Side-chain choices in a minibinder against RNase Sa3

The target is guanyl-specific ribonuclease Sa3 (RNase Sa3) from Burkholderiales, an RNA-cleaving enzyme. Its site for the binder consists almost entirely of loops, which present tyrosines, arginines and other polar residues.

Target sequence: MARGALVAMLALSVAGQPTTAAARDTTGMMAVVGTIPAADLPNEAQRTLVLIGQGGPFPYAKDGTTFGNYERRLPARKRGYYHEYTVKTRGARNRGARRIICGGDQRAANDCYYTEDHYNSFQRIQR

Starting minibinder, 68 residues: QEFGKEREYDIILAGRRIRVIIKFISDGNIQIEFPDGEIYWADRNPEDGRFYLDFDDAEPPPEVEILQ

All structures and binding outcomes here are computed predictions, and none comes from an experiment. Each variant adds one mutation to the parent sequence, meaning the best design so far, and is compared with it.

1. Q: Does the binder bind the target better with p.Ile39Gln? A: No, it is predicted to bind far worse. Binder Ile39, in strand 4, hydrogen-bonds to target Asn94 through its backbone, and the variant cannot be placed reliably on the target. Glutamine has the same backbone, so the cause may lie in how isoleucine supports the strand.

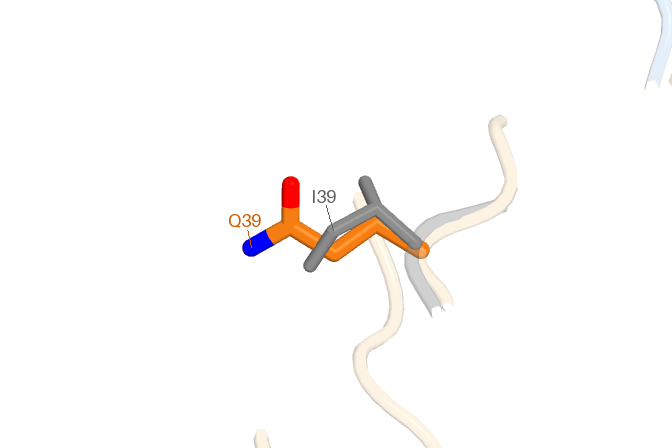
The p.Ile39Gln variant on the parent pose, with no target residue near enough to draw; close-ups show the old side chain gray, the new one orange and target residues blue. The close-ups each come from a single predicted structure, whose polar contacts are dashed; the text goes by what most predictions agree on, which may be fewer bonds.

2. Q: What happens to binding when the binder carries p.Tyr40Phe? A: Predicted binding deteriorates. Binder Tyr40, in strand 4, rests against target Asn94, whereas the variant has no dependable docking position. Only the hydroxyl is removed, which suggests that a polar group on the ring is useful here.

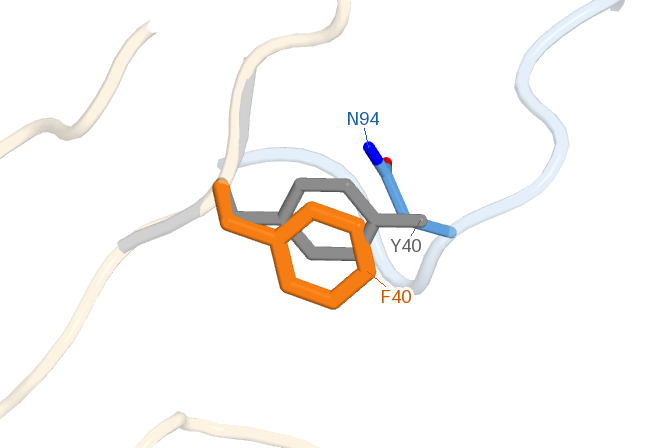
The p.Tyr40Phe variant on the parent pose, beside target Asn94.

3. Q: Can I order p.Glu38His without worrying about losing binding? A: No, binding is expected to drop sharply. Binder Glu38, in strand 4, only grazes target Arg93 and Asn94, yet with histidine the binder's placement becomes uncertain. Such light contacts do not explain so large a loss.

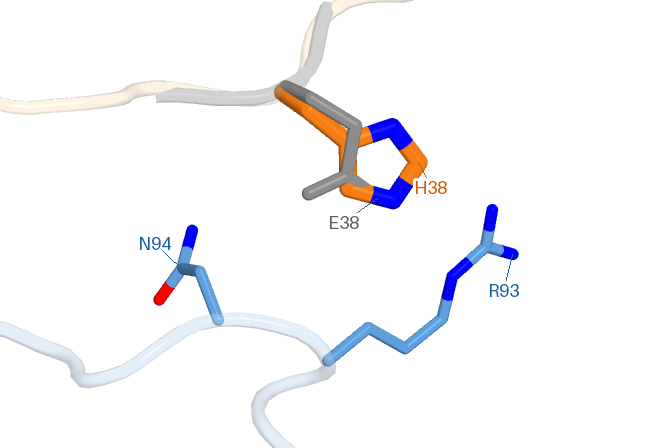
The p.Glu38His variant on the parent pose, with target Arg93 and Asn94.

4. Q: Is binding increased, decreased or unchanged by p.Asp43Glu? A: Increased, in the prediction. Binder Asp43, in strand 4, scarcely reaches target His118 and Tyr119, while Glu43 packs against both. Binder Asp54 also gains packing against that histidine. The extra methylene probably supplies the needed reach, and this variant becomes the parent sequence.

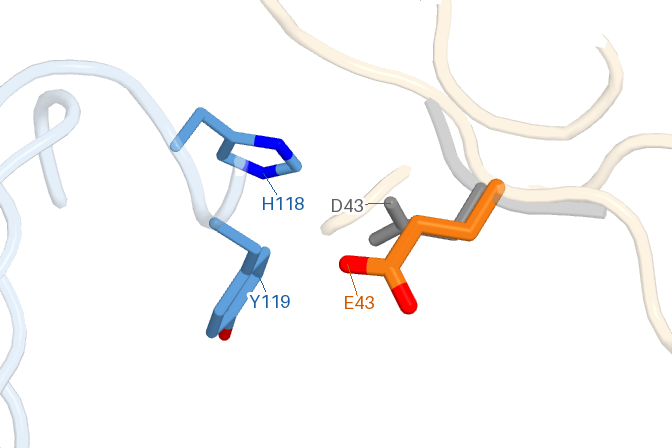
Mutation p.Asp43Glu with target His118 and Tyr119.

5. Q: Is p.Glu43Gln harmful or helpful? A: Neither, as modelled. Binder Gln43 lies against target His118 and Tyr119 just as glutamate does, suggesting that length matters more than charge here. The parent sequence keeps Glu43.

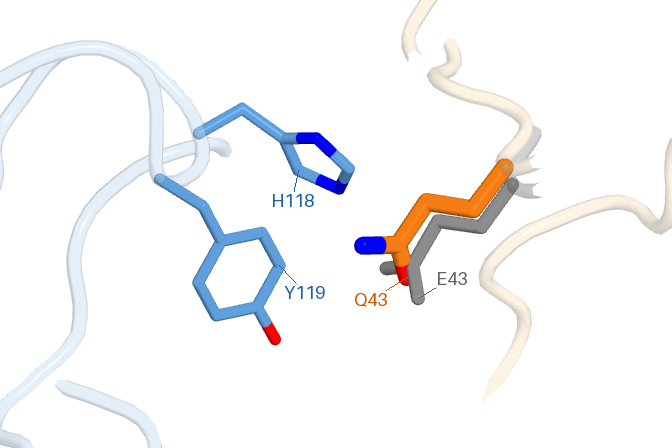
Mutation p.Glu43Gln with target His118 and Tyr119.

6. Q: Does the binder bind better with p.Phe3Trp? A: No, predicted binding is worse. Neither ring makes lasting contact with the target from this binder loop, so the interface offers no explanation.

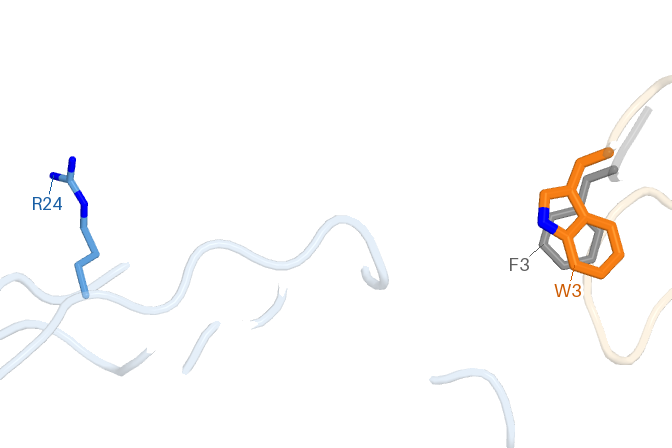
Mutation p.Phe3Trp with target Arg24.

7. Q: What happens to binding with p.Glu38Gln? A: It is predicted to stay about level. In the current parent sequence, binder Glu38 packs against target Arg93 and forms a salt bridge with it. Glutamine retains only the packing, so the charge appears dispensable. Glu38 stays.

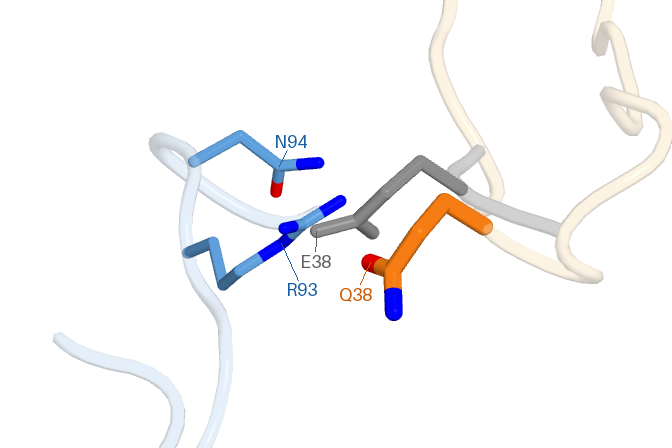
Mutation p.Glu38Gln with target Arg93 and Asn94.

8. Q: Can I order p.Phe3Glu without risking binding? A: No, binding is expected to drop. Binder position 3 has no persistent target contact before or after. Since a larger ring and an acid both fare worse, phenylalanine may serve the binder's own structure.

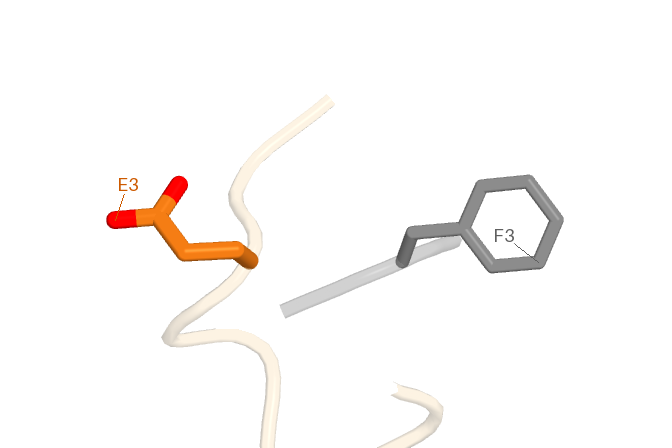
Mutation p.Phe3Glu, with the parent overlaid on the variant's pose and no target residue close enough to draw.

9. Q: Is binding increased, decreased or unchanged by p.Phe55Met? A: Predicted binding is increased. Both side chains, in a binder loop, merely brush target Lys62. The binder shifts, and its Asp54 loses packing against target His118. These contacts do not account for the gain, though flexible methionine may let the loop settle more comfortably. Met55 joins Glu43 in the parent sequence.

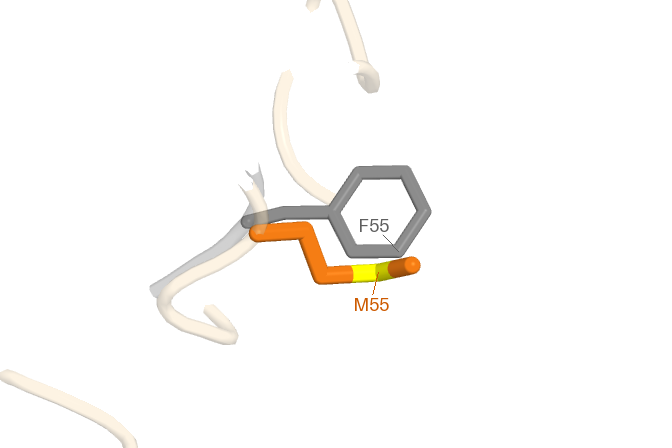
Mutation p.Phe55Met, with no target residue close enough to draw.

10. Q: Is p.Asp56Ile harmful or helpful? A: Harmful, according to the prediction. Binder loop residue Asp56 sits against target Tyr60, Ala61 and Arg95 and hydrogen-bonds to the target backbone at Ala61 and Lys62. Isoleucine, in a shifted pose, touches target Tyr60, Asn94 and Arg95. Its hydrocarbon side chain cannot make those hydrogen bonds, which probably explains the loss.

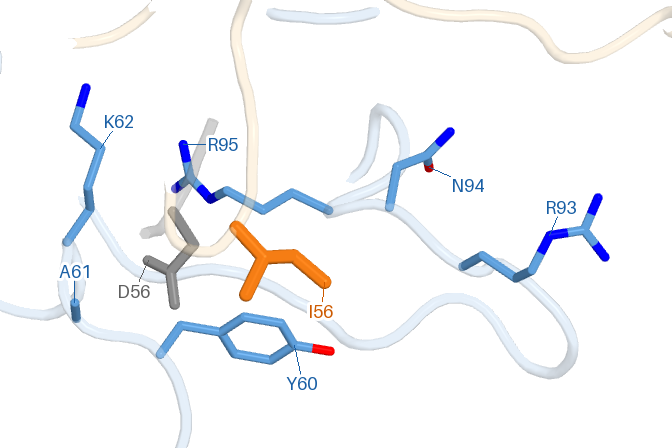
Mutation p.Asp56Ile with target Tyr60, Ala61, Lys62, Arg93, Asn94 and Arg95.

11. Q: Does the binder bind better with p.Ile39Tyr? A: No, computed binding is worse. The backbone hydrogen bond to target Asn94 survives, but the binder moves. Taken with the glutamine variant, this suggests that a hydrophobic, beta-branched residue holds strand 4 in a more suitable position.

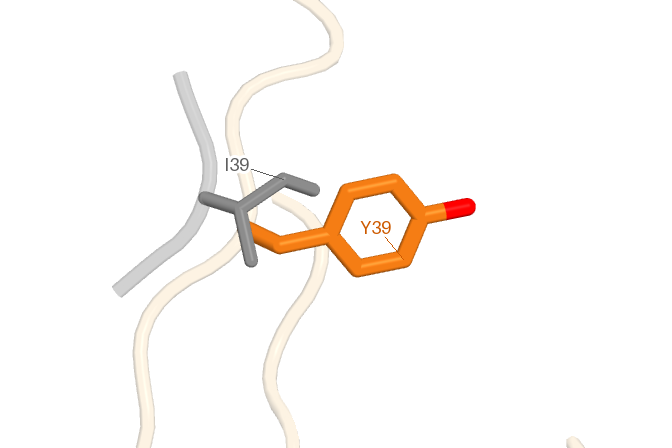
Mutation p.Ile39Tyr, with no target residue within drawing range.

12. Q: What happens to binding with p.Ser26Arg? A: Predicted binding deteriorates greatly. Binder Ser26, in strand 2, hydrogen-bonds to target Glu71. Arginine forms a salt bridge there and a hydrogen bond to target Asn120, but also presses against the positively charged target Arg73. The pose changes, and binder Asp54 regains packing against target His118. Bulk and charge repulsion plausibly outweigh the added contacts.

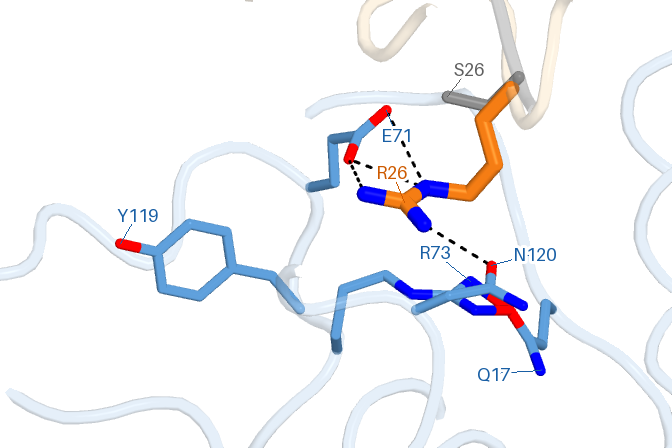
Mutation p.Ser26Arg, with the parent overlaid on the variant's pose, among target Gln17, Glu71, Arg73, Tyr119 and Asn120.

13. Q: Can I order p.Ser26Gln without worrying about binding? A: No, a drop is predicted. Binder Gln26 trades serine's hydrogen bond to target Glu71 for packing against target Glu71 and Arg73 and a hydrogen bond to the backbone of target Tyr119. The binder shifts even with this neutral residue, so the position probably needs a small side chain.

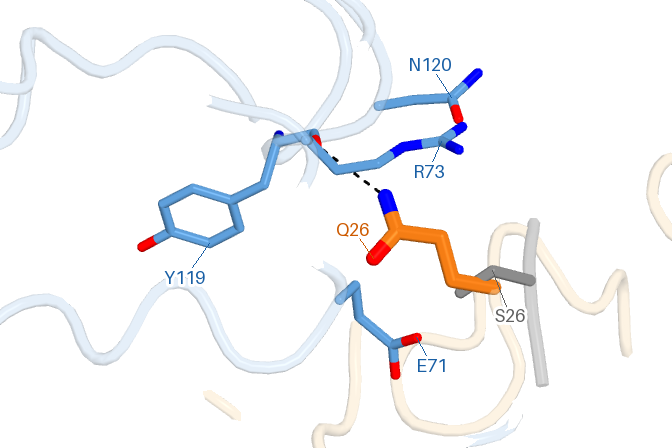
Mutation p.Ser26Gln with target Glu71, Arg73, Tyr119 and Asn120.

14. Q: Is binding increased, decreased or unchanged by p.Trp41Thr? A: Greatly decreased, as modelled. Binder Trp41, in strand 4, covers target Gly96, Ala97 and His118, and no trustworthy arrangement emerges with threonine. Glycine and alanine leave room for a broad ring, and threonine is presumably too small to fill it.

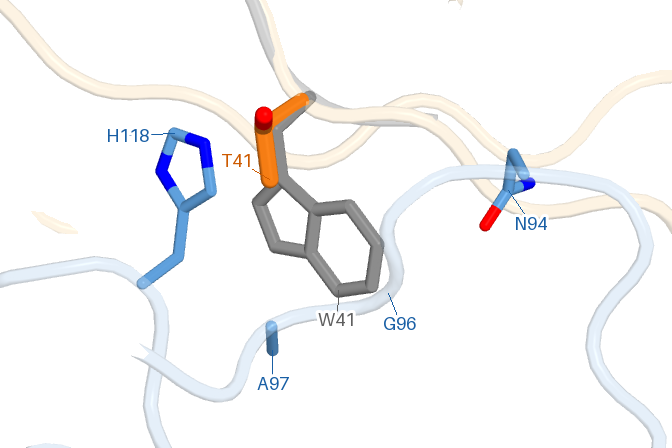
The p.Trp41Thr variant on the parent pose, with target Asn94, Gly96, Ala97 and His118.

15. Q: Is p.Ile25Ser harmful or helpful? A: Very harmful to predicted binding. Binder Ile25, in strand 2, leans on target Asn120, while the serine variant cannot be positioned with confidence. A small polar residue may give up both that packing and support for the strand.

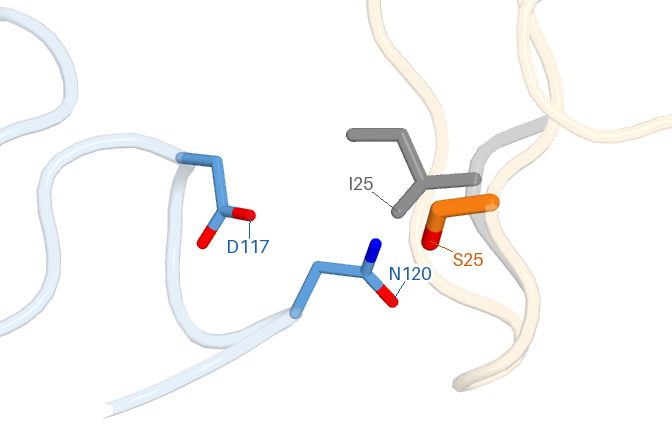
The p.Ile25Ser variant on the parent pose, with target Asp117 and Asn120.

16. Q: Does the binder bind better with p.Asp56Glu? A: No, it is expected to bind worse. Binder Glu56 still touches target Tyr60 and Arg95, but loses the packing against target Ala61 and the hydrogen bonds to the target backbone at Ala61 and Lys62. Charge is unchanged, so aspartate's shorter reach seems to be what fits this loop.

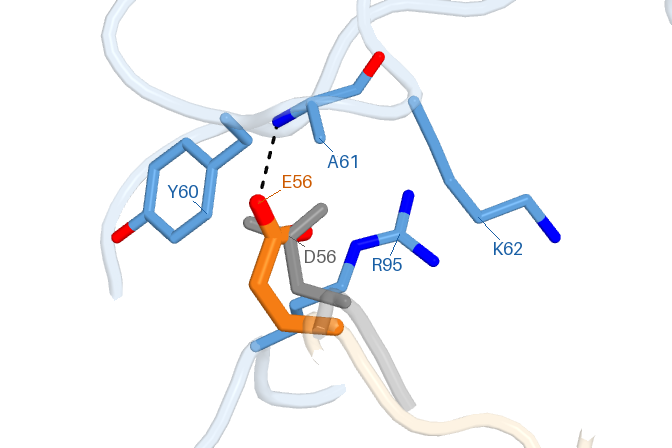
Mutation p.Asp56Glu with target Tyr60, Ala61, Lys62 and Arg95.

17. Q: What happens to binding with p.Tyr40Trp? A: Predicted binding improves. Binder Trp40 rests against target Asn94 as tyrosine does, with a shift in pose. Tryptophan offers a wider ring and, like tyrosine but unlike phenylalanine, a polar group. That combination may suit the asparagine's amide, although no new hydrogen bond appears. Trp40 enters the parent sequence.

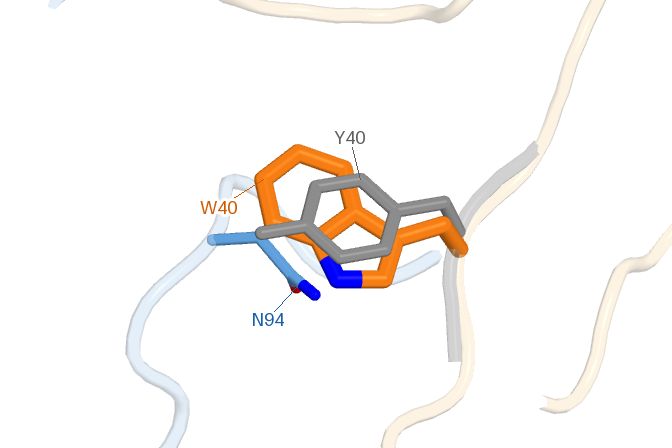
Mutation p.Tyr40Trp with target Asn94.

18. Q: Can I order p.Gly28Arg without risking binding? A: No, binding is expected to fall. Binder loop residue Gly28 hydrogen-bonds through its backbone to target Glu71, whereas arginine only packs against that residue despite their opposite charges. Glycine probably permits the backbone shape that the bond requires.

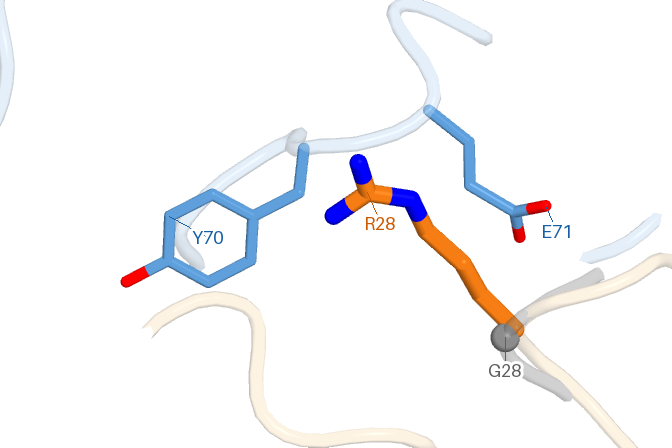
Mutation p.Gly28Arg with target Tyr70 and Glu71.

The best design is variant 17, which carries p.Tyr40Trp, p.Asp43Glu and p.Phe55Met. It ranks far above the start in predicted binding, and its interface is modelled with confidence.

Final sequence: QEFGKEREYDIILAGRRIRVIIKFISDGNIQIEFPDGEIWWAERNPEDGRFYLDMDDAEPPPEVEILQ

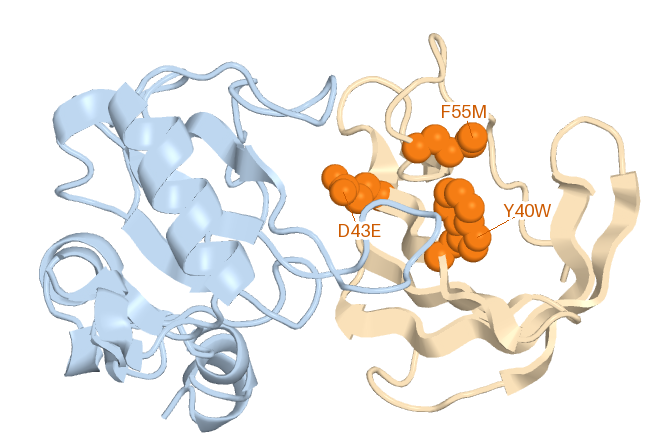
The final complex, with the target pale blue, the binder pale orange and the side chains from p.Tyr40Trp, p.Asp43Glu and p.Phe55Met as orange spheres.

Against this target, the predictions favor a binder whose strand 4 offers broad rings and sufficient reach: Trp40 against target Asn94, Trp41 over target Gly96, Ala97 and His118, and glutamate or glutamine at position 43 beside that histidine. Either of those two residues also suits binder position 38, next to target Arg93. Compact residues are favored at the hydrogen-bonding positions, with binder Ser26 and Gly28 facing target Glu71 and binder Asp56 meeting the target backbone at Ala61 and Lys62. The binder also does best with Ile25, Ile39, Phe3 and Met55, for reasons the contacts reveal only partly or not at all.

Other binder residues contribute to the modelled interface but are not varied. Asn29 hydrogen-bonds to target His118, Pro46 rests on target Tyr70, and Asp54 forms salt bridges with target Arg95 and Arg99 while hydrogen-bonding to target His118.

In the binder, the predictions disfavor long side chains at positions 26 and 28, small polar ones at 25 and 41, histidine at 38, phenylalanine at 40, and the replacements tried for Phe3, Ile39 and Asp56. Fitting a side chain's size and shape to its place appears to matter more than adding a complementary charge.